The starting design is an 89-residue minibinder modelled against polyprenyl synthetase from Lactococcus lactis. Every structure and outcome here is computed, and none rests on a binding measurement.

Target sequence: MTKRAYKIGMNIGISFQIMDDYLDYASTAQTLGKPVLEDIKQGIYSAPVLFALQENNALVSELIKNEKFDEVYDFIKTSDALEKTKALGKSYTLSALNLIDKLPKGKNRELIAEITKKLLERTL

Starting design: NEAAKIAKEVLKGMFRGSKRLAKILKHAADNPMDIDDIDFDDDDFDDDFDDKDIKAIAKAIEDAMKNDVNVDDVLDFILDFLKKRKKKR

Computed backbone of the complex, before any changes:
Amino acid sequence: MTKRAYKIGMNIGISFQIMDDYLDYASTAQTLGKPVLEDIKQGIYSAPVLFALQENNALVSELIKNEKFDEVYDFIKTSDALEKTKALGKSYTLSALNLIDKLPKGKNRELIAEITKKLLERTL
Amino acid sequence: NEAAKIAKEVLKGMFRGSKRLAKILKHAADNPMDIDDIDFDDDDFDDDFDDKDIKAIAKAIEDAMKNDVNVDDVLDFILDFLKKRKKKR
């Protein structure tokens, strides 16, 4: 039971962080926040940037190299990167729910399901 | 108490998953592949709970449970701690 709870938590934690990264780029703000800019400058790429690099590596790499971060932001918002980021986060949420469904019925399953529900409500 | 043990394991997994995410994303950046192909059962990750941040969070959860704090307050505390860790970058 504890190993299964740990794996359920792992999927939730990954989903939570991906959705948090999604929100950094899905906002209506015209420019990226300073913490996000500092990550890109240090080569720390979140999922939206990575999906953008997968879509057009040459263009996005050149924009990052030349510190044209507003153009990186615009590319992410107009490409498939945000939709793919959201789908990835949802896939980890679904994996967590599938693991919960495989647990034996009982108080422990109900507890894990309640914890998972409350975590998802706070991240969505 | 069994409920507290389960809650701790879910939250420990949550923090481990957040740490593993950087490796997953770096692998995807180095290889044009679907991120979903990454194996989470890889034993190369450190399963030791010696991380000071993880120990502090586990301690805070234990103290909250001793004072009859409900699950919602524990979750709020954990989410706030994760946001502060992100800001340290």

The binder lies across a largely helical surface. In its helix 1, Ile6, Val10 and Met14 rest on hydrophobic target residues, including Leu111, Ile115 and Phe16. A loop sets binder Ile35 against target Phe51 and Leu88, and binder Phe40 against target Ile14 and Tyr92. In helix 3, binder Leu75 and Leu79 pack around target Arg122, which also forms salt bridges with binder Asp72 and Asp76.

Each mutant carries binder edits and is compared with the parent sequence, the best design up to that point.

## Positions 13, 75 and 79

What do G13S, L75I and L79D do together? They are predicted to destabilize the complex, and the parent sequence stays. Binder Gly13 had a backbone hydrogen bond with target Met10, while binder Leu75 and Leu79 touched target Leu119 and Phe16, respectively. The mutant cannot be placed reliably, so its contacts are unknown. A charge beside the target's phenylalanine is a plausible cost, though any of the edits could be responsible.

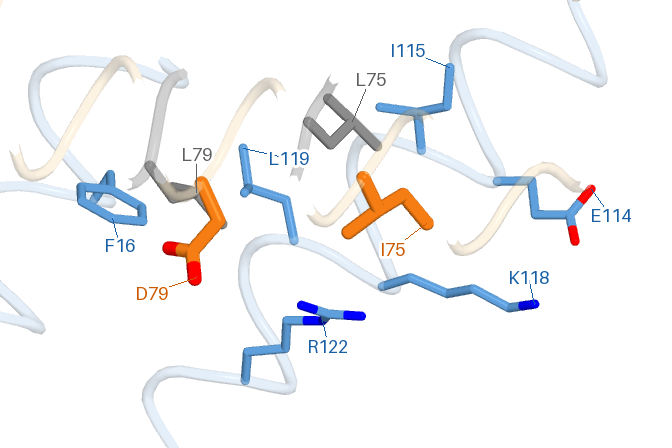
L75I and L79D near target Phe16, Leu119 and Arg122, with old side chains gray, new ones orange and target residues blue. The close-ups each come from a single predicted structure, whose polar contacts are dashed; the description keeps to bonds found in a majority of the models.

## Positions 10 and 65

How does a mutant with V10I and M65L fare? It is predicted to stabilize the complex and becomes the parent sequence. Binder Val10 lay against target Ala5 and Ile115; the larger isoleucine meets target Ala5 and Ile112. Binder residue 65 has no lasting target contact in either form, so better filling of the hydrophobic patch at position 10 is the likelier explanation.

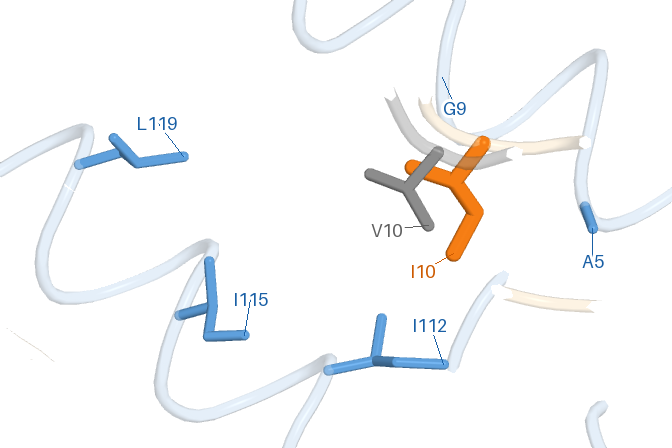
V10I among target Ala5, Ile112 and Ile115.

## Position 17

What follows from G17W alone? The edit is predicted to destabilize the complex severely and is dropped. Binder Gly17 only grazes target Met10 and Ile14, and with tryptophan no dependable pose emerges. Helix 1 probably passes too close to the target here to admit a large ring.

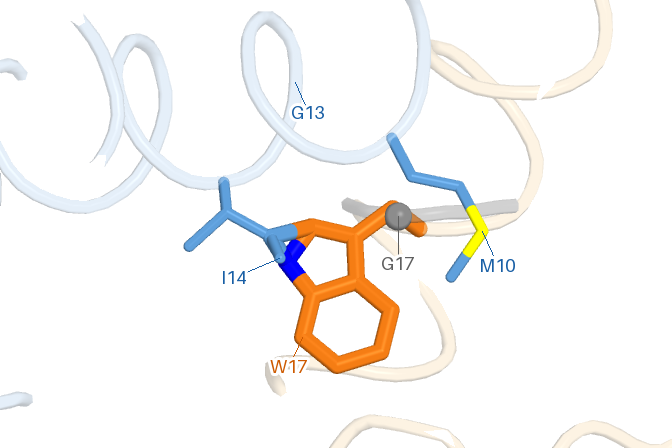
G17W beside target Met10, Gly13 and Ile14.

## Positions 16, 25 and 82

What is the effect of R16V, L25E and L82F? This combination is predicted to stabilize the complex, and all three edits carry forward. Binder Val16 keeps the arginine's contact with target Tyr6 and adds target Met10. Binder Phe82 reaches target Phe16, where leucine had no steady partner.

Binder Leu25 touched target Ser46 and Leu50. Glutamate instead packs against target Tyr45 and Ser46 and makes a backbone hydrogen bond with Tyr45, despite the like charge of target Asp21 nearby. Binder Ala28 and Ala29 also settle onto this target loop. The gain may be spread over several sites.

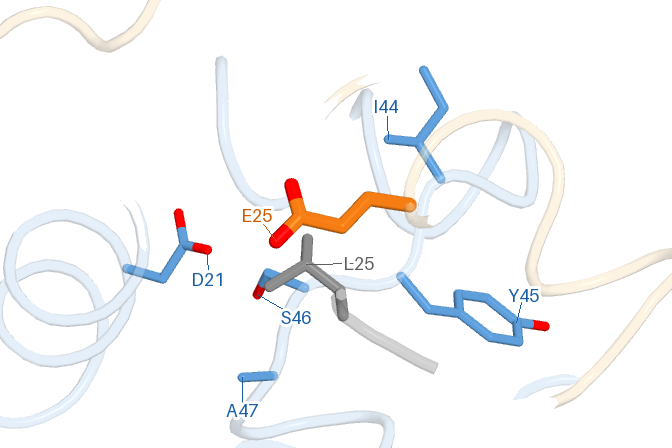
L25E near target Asp21, Tyr45 and Ser46, with the old binder laid onto the new pose.

## Position 25

Does E25Q change anything? Predicted stability is about the same, so the parent sequence keeps glutamate. Binder Gln25 turns the like-charge pairing with target Asp21 into a hydrogen bond and retains the contacts with target Tyr45 and Ser46. What the two residues share seems to matter more than their charge.

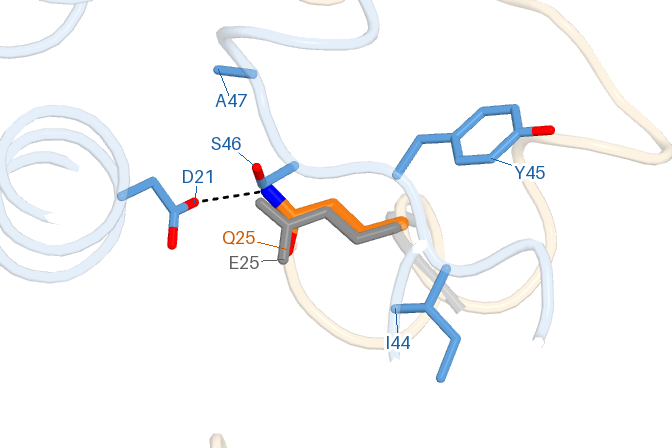
E25Q beside target Asp21, Tyr45 and Ser46.

## Positions 9, 12 and 75

What comes of E9D, K12R and L75V? The complex is predicted to be about as stable as before, and the mutant is set aside. Binder Asp9 adds target Ala5 to the existing contact with target Thr2, and binder Arg12 lies on target Tyr6 as lysine did. Binder Val75 keeps target Leu119 and Arg122 and adds Ile115 and Lys118. Binder loop contacts with target Phe51 and Gln54 disappear, perhaps offsetting these additions.

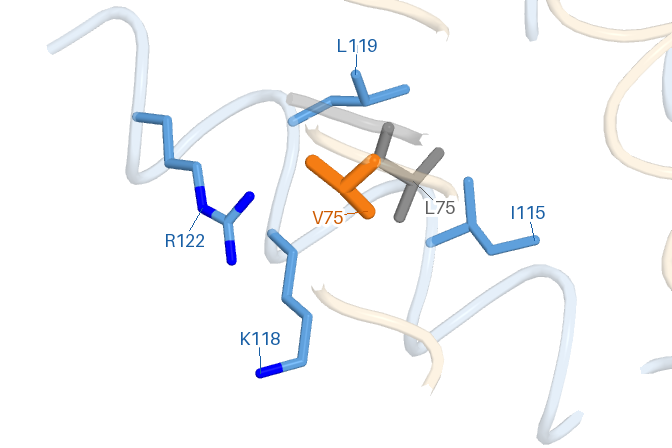
L75V among target Ile115, Lys118, Leu119 and Arg122, with the old binder laid onto the new pose.

## Positions 25, 34 and 40

Where do E25G, D34S and F40Y leave the design? They are predicted to destabilize the complex greatly, and none is kept. Binder Gly25 loses the backbone bond and packing with target Tyr45, and binder Ala28 and Ala29 lose contacts with the same loop. Binder Ser34 lacks the aspartate's hydrogen bond to target Gln54. Binder Tyr40 stays on target Tyr92 but trades Ile14 for Met10. Flexible glycine may loosen the end of helix 1, though the other edits could contribute.

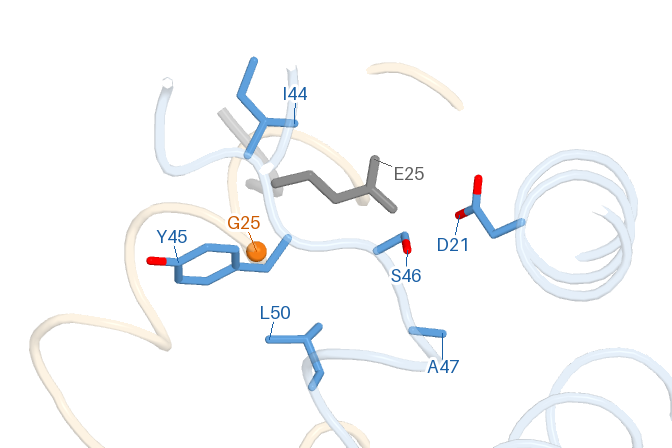
E25G near target Tyr45, Ser46 and Leu50.

## Positions 18, 76 and 86

How do S18T, D76E and K86M compare with the parent sequence? The prediction is that they destabilize the complex, so they are discarded. Binder Thr18 presses on target Gly13, which serine only brushed. Binder Glu76 retains the salt bridge to target Arg122 but not the packing. At binder position 86, methionine meets target Gln17, whereas lysine lay against target Asp20. Lost binder contacts with target Gly43 and Gln54 hint at a wider shift, but no single cause stands out.

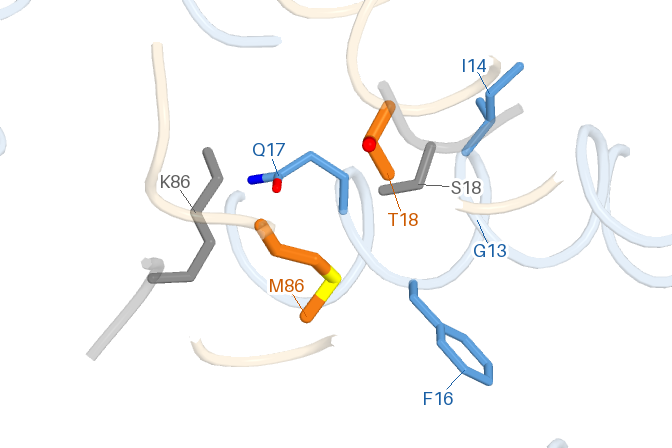
K86M and S18T near target Gly13 and Gln17, with the old binder laid onto the new pose.

## Positions 6 and 33

What happens with I6Q and M33L? The pair is predicted to destabilize the complex, leaving the parent sequence in place. Binder Ile6 nestles against target Leu111, Ile112 and Ile115, while glutamine makes only glancing contacts. Binder Met33 scarcely reached target Gln54, and leucine has no steady contact. A polar amide on the hydrophobic patch is therefore the likelier problem.

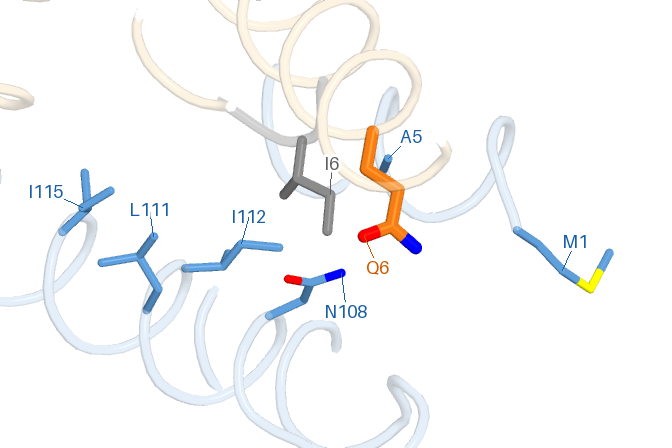
I6Q beside target Leu111, Ile112 and Ile115.

## Positions 3, 12 and 75

What does combining A3I, K12F and L75V do? This mutant is predicted to stabilize the complex and takes over as the parent sequence. Binder Ile3 packs against target Leu111, which alanine hardly reached, and binder Phe12 replaces lysine with a ring against target Tyr6. Binder Val75 again adds target Ile115 and Lys118, and binder Glu2 gains a hydrogen bond to target Asn108. Since L75V appeared earlier in a neutral mutant, the new hydrophobic side chains at 3 and 12 may supply the benefit.

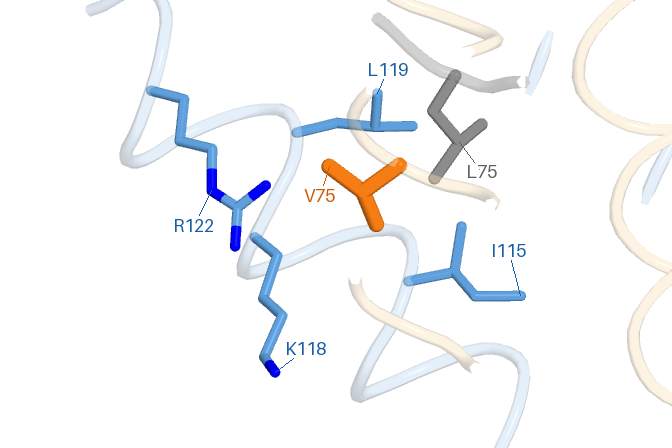
L75V against target Ile115, Lys118, Leu119 and Arg122, with the old binder laid onto the new pose.

## Positions 6 and 79

What results from pairing I6Q with L79T? Together they are predicted to destabilize the complex sharply and are rejected. Glutamine again gives up the packing of binder Ile6 against target Leu111 and Ile112. Binder Leu79 spanned target Phe16, Leu119, Arg122 and Thr123, but the shorter, more polar threonine reaches only Phe16. Helices 1 and 3 both appear to lose an anchor.

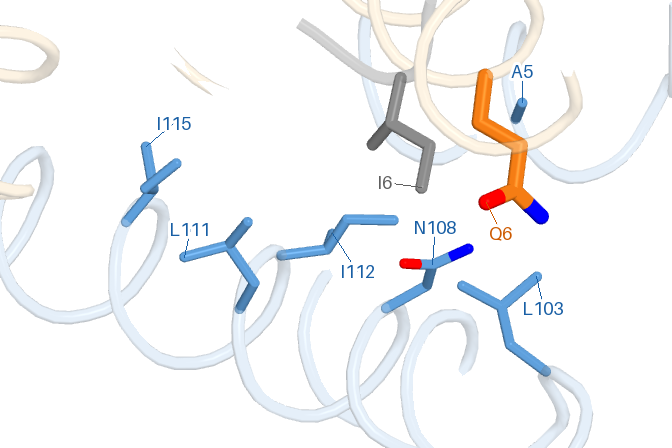
I6Q near target Asn108, Leu111 and Ile112.

## Positions 9 and 36

Do E9D and D36S make a difference? They are predicted to leave stability essentially unchanged, and the parent sequence stands. Binder Asp9 touches target Thr2 and Ala5 just as glutamate does. Binder Ser36 gives up the aspartate's contact with target Phe51, while binder Ile35 gains one with target Ala47. Neither original side chain looks essential.

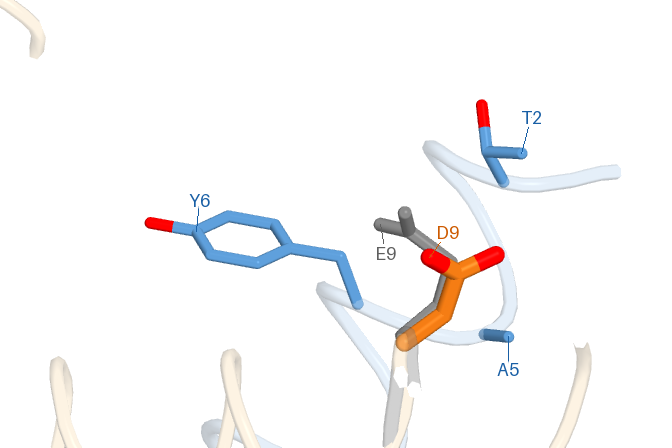
E9D beside target Thr2, Ala5 and Tyr6.

## Positions 79 and 82

How does L79T fare alongside F82L? The mutant is predicted to destabilize the complex and goes no further. Binder Thr79 once more keeps only target Phe16, losing Leu119, Arg122 and Thr123. Binder Leu82 also touches target Phe16 but lacks the phenylalanine's contact with target Gly13. Smaller side chains probably leave this surface underfilled.

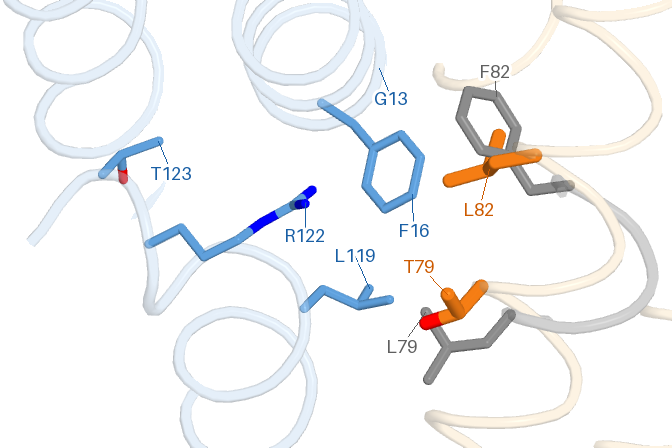
L79T and F82L near target Gly13, Phe16, Leu119 and Arg122.

## Position 76

What does D76L do by itself? It is predicted to stabilize the complex and joins the parent sequence. Binder Asp76 formed a salt bridge with target Arg122; leucine packs against that arginine instead, and the bridge from binder Asp72 to it disappears too. Exposed salt bridges often contribute little because water competes for the charges, so covering the arginine's hydrocarbon stem may be worth more.

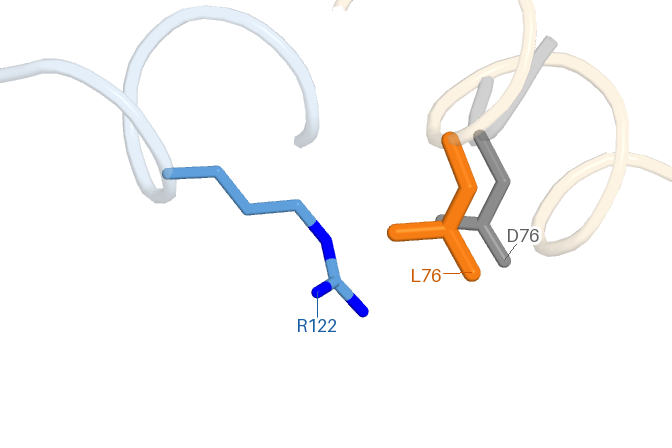
D76L against target Arg122.

## Positions 9, 12 and 26

What is the outcome of E9D, F12R and K26I? These edits are predicted to destabilize the complex strongly and are not retained. Binder Asp9 still meets target Thr2 and Ala5, and binder Arg12 still meets target Tyr6. Binder Ile26 loses the lysine's faint contact with target Gly43 and Ile44, and binder Glu2 and Ile6 slip off target Leu111. E9D appeared in neutral mutants, which casts suspicion on the lost ring or on K26I, but the contacts do not explain so large a drop.

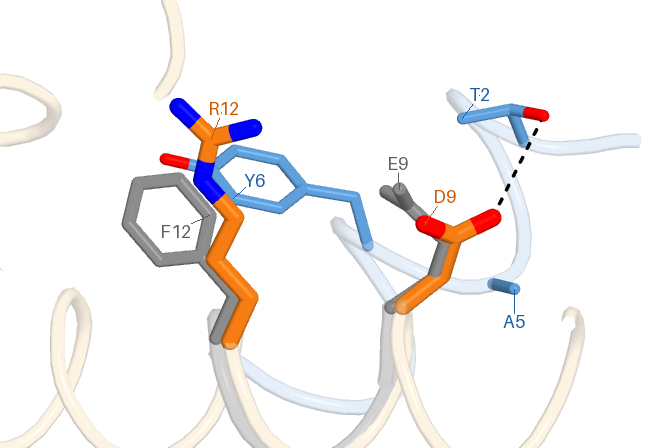
E9D and F12R beside target Thr2, Ala5 and Tyr6.

## Position 40

What about F40Y on its own? The added hydroxyl is predicted to destabilize the complex, so phenylalanine stays. Binder Tyr40 still packs against target Ile14 and Tyr92, but the backbone hydrogen bond to Tyr92 is gone. The polar tip may fit poorly here and nudge the loop, which could also account for part of the earlier loss with E25G and D34S.

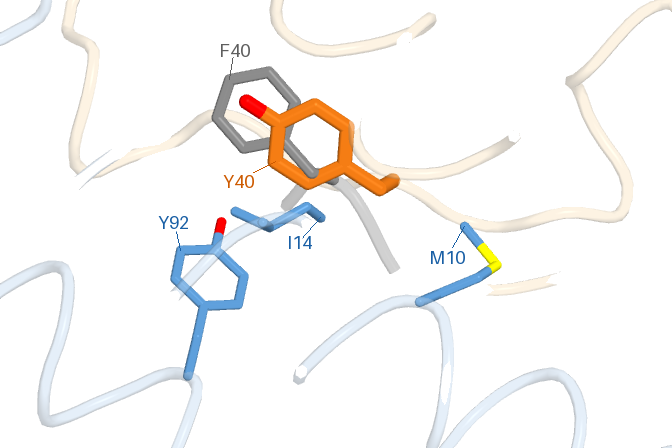
F40Y among target Met10, Ile14 and Tyr92.

## Positions 71, 75 and 78

What do V71I, V75I and I78R bring? They are predicted to destabilize the complex, and the parent sequence is kept. Binder Ile71 leaves target Glu114 for Lys118 and Leu119, while binder Ile75 loses target Ile115 and Lys118 and gains Arg122. Binder Arg78 abandons the isoleucine's partner, target Leu119, for packing on target Phe16, a hydrogen bond to Gln17 and a salt bridge with Asp20. The bulkier residues may displace helix 3 at a cost these polar bonds do not repay.

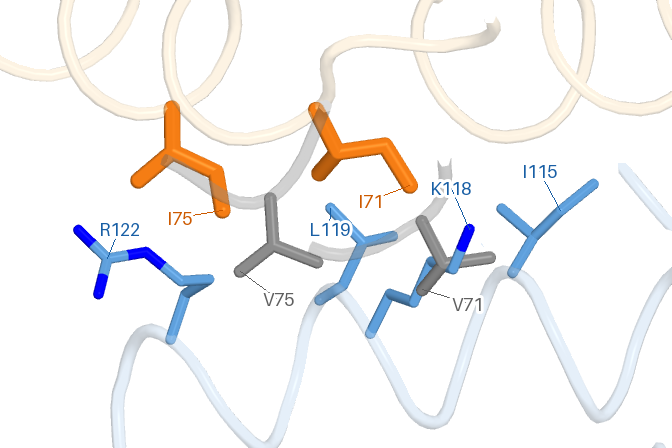
V75I and V71I near target Ile115, Lys118, Leu119 and Arg122, with the old binder laid onto the new pose.

## What the target wants

The best design is the mutant that introduced D76L, which also carries A3I, V10I, K12F, R16V, L25E, M65L, L75V and L82F. Its interface is modelled with confidence, and it is predicted to form a far more stable complex than the starting design.

Final design: NEIAKIAKEILFGMFVGSKRLAKIEKHAADNPMDIDDIDFDDDDFDDDFDDKDIKAIAKAIEDALKNDVNVDDVVLFILDFFKKRKKKR

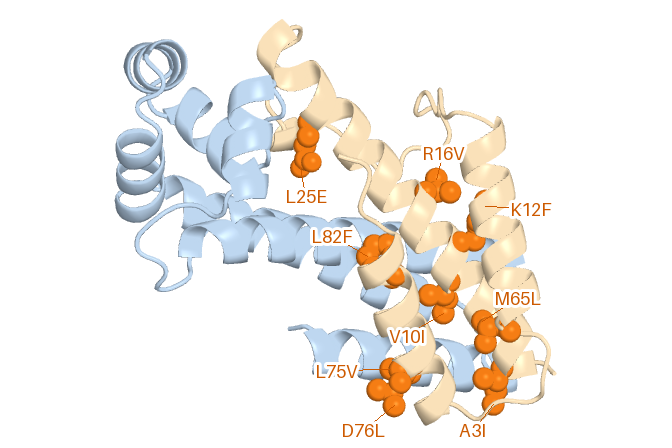
The whole final complex, with the target pale blue, the binder pale orange and side chains that differ from the start as orange spheres.

The predictions favor hydrophobic coverage from both contacting helices. In helix 1, that means isoleucines at binder positions 3, 6 and 10 over target Leu111, Ile112 and Ile115, Met14 against target Phe16, and probably a ring at 12 against target Tyr6. In helix 3, it means Val75, Leu76, Ile78, Leu79 and Phe82 across target Phe16, Leu119 and Arg122. Between the helices, binder Ile35 rests on target Phe51 and Leu88, and binder Phe40 on target Ile14 and Tyr92. Glutamate and glutamine serve about equally at binder position 25, beside target Tyr45.

Single edits argue against tryptophan at binder position 17 and tyrosine at 40, and for leucine over a salt-bridging aspartate at 76. Less directly, the combined edits warn against polar residues at 6 and 79, glycine at 25, and extra bulk or charge around 71, 75 and 78.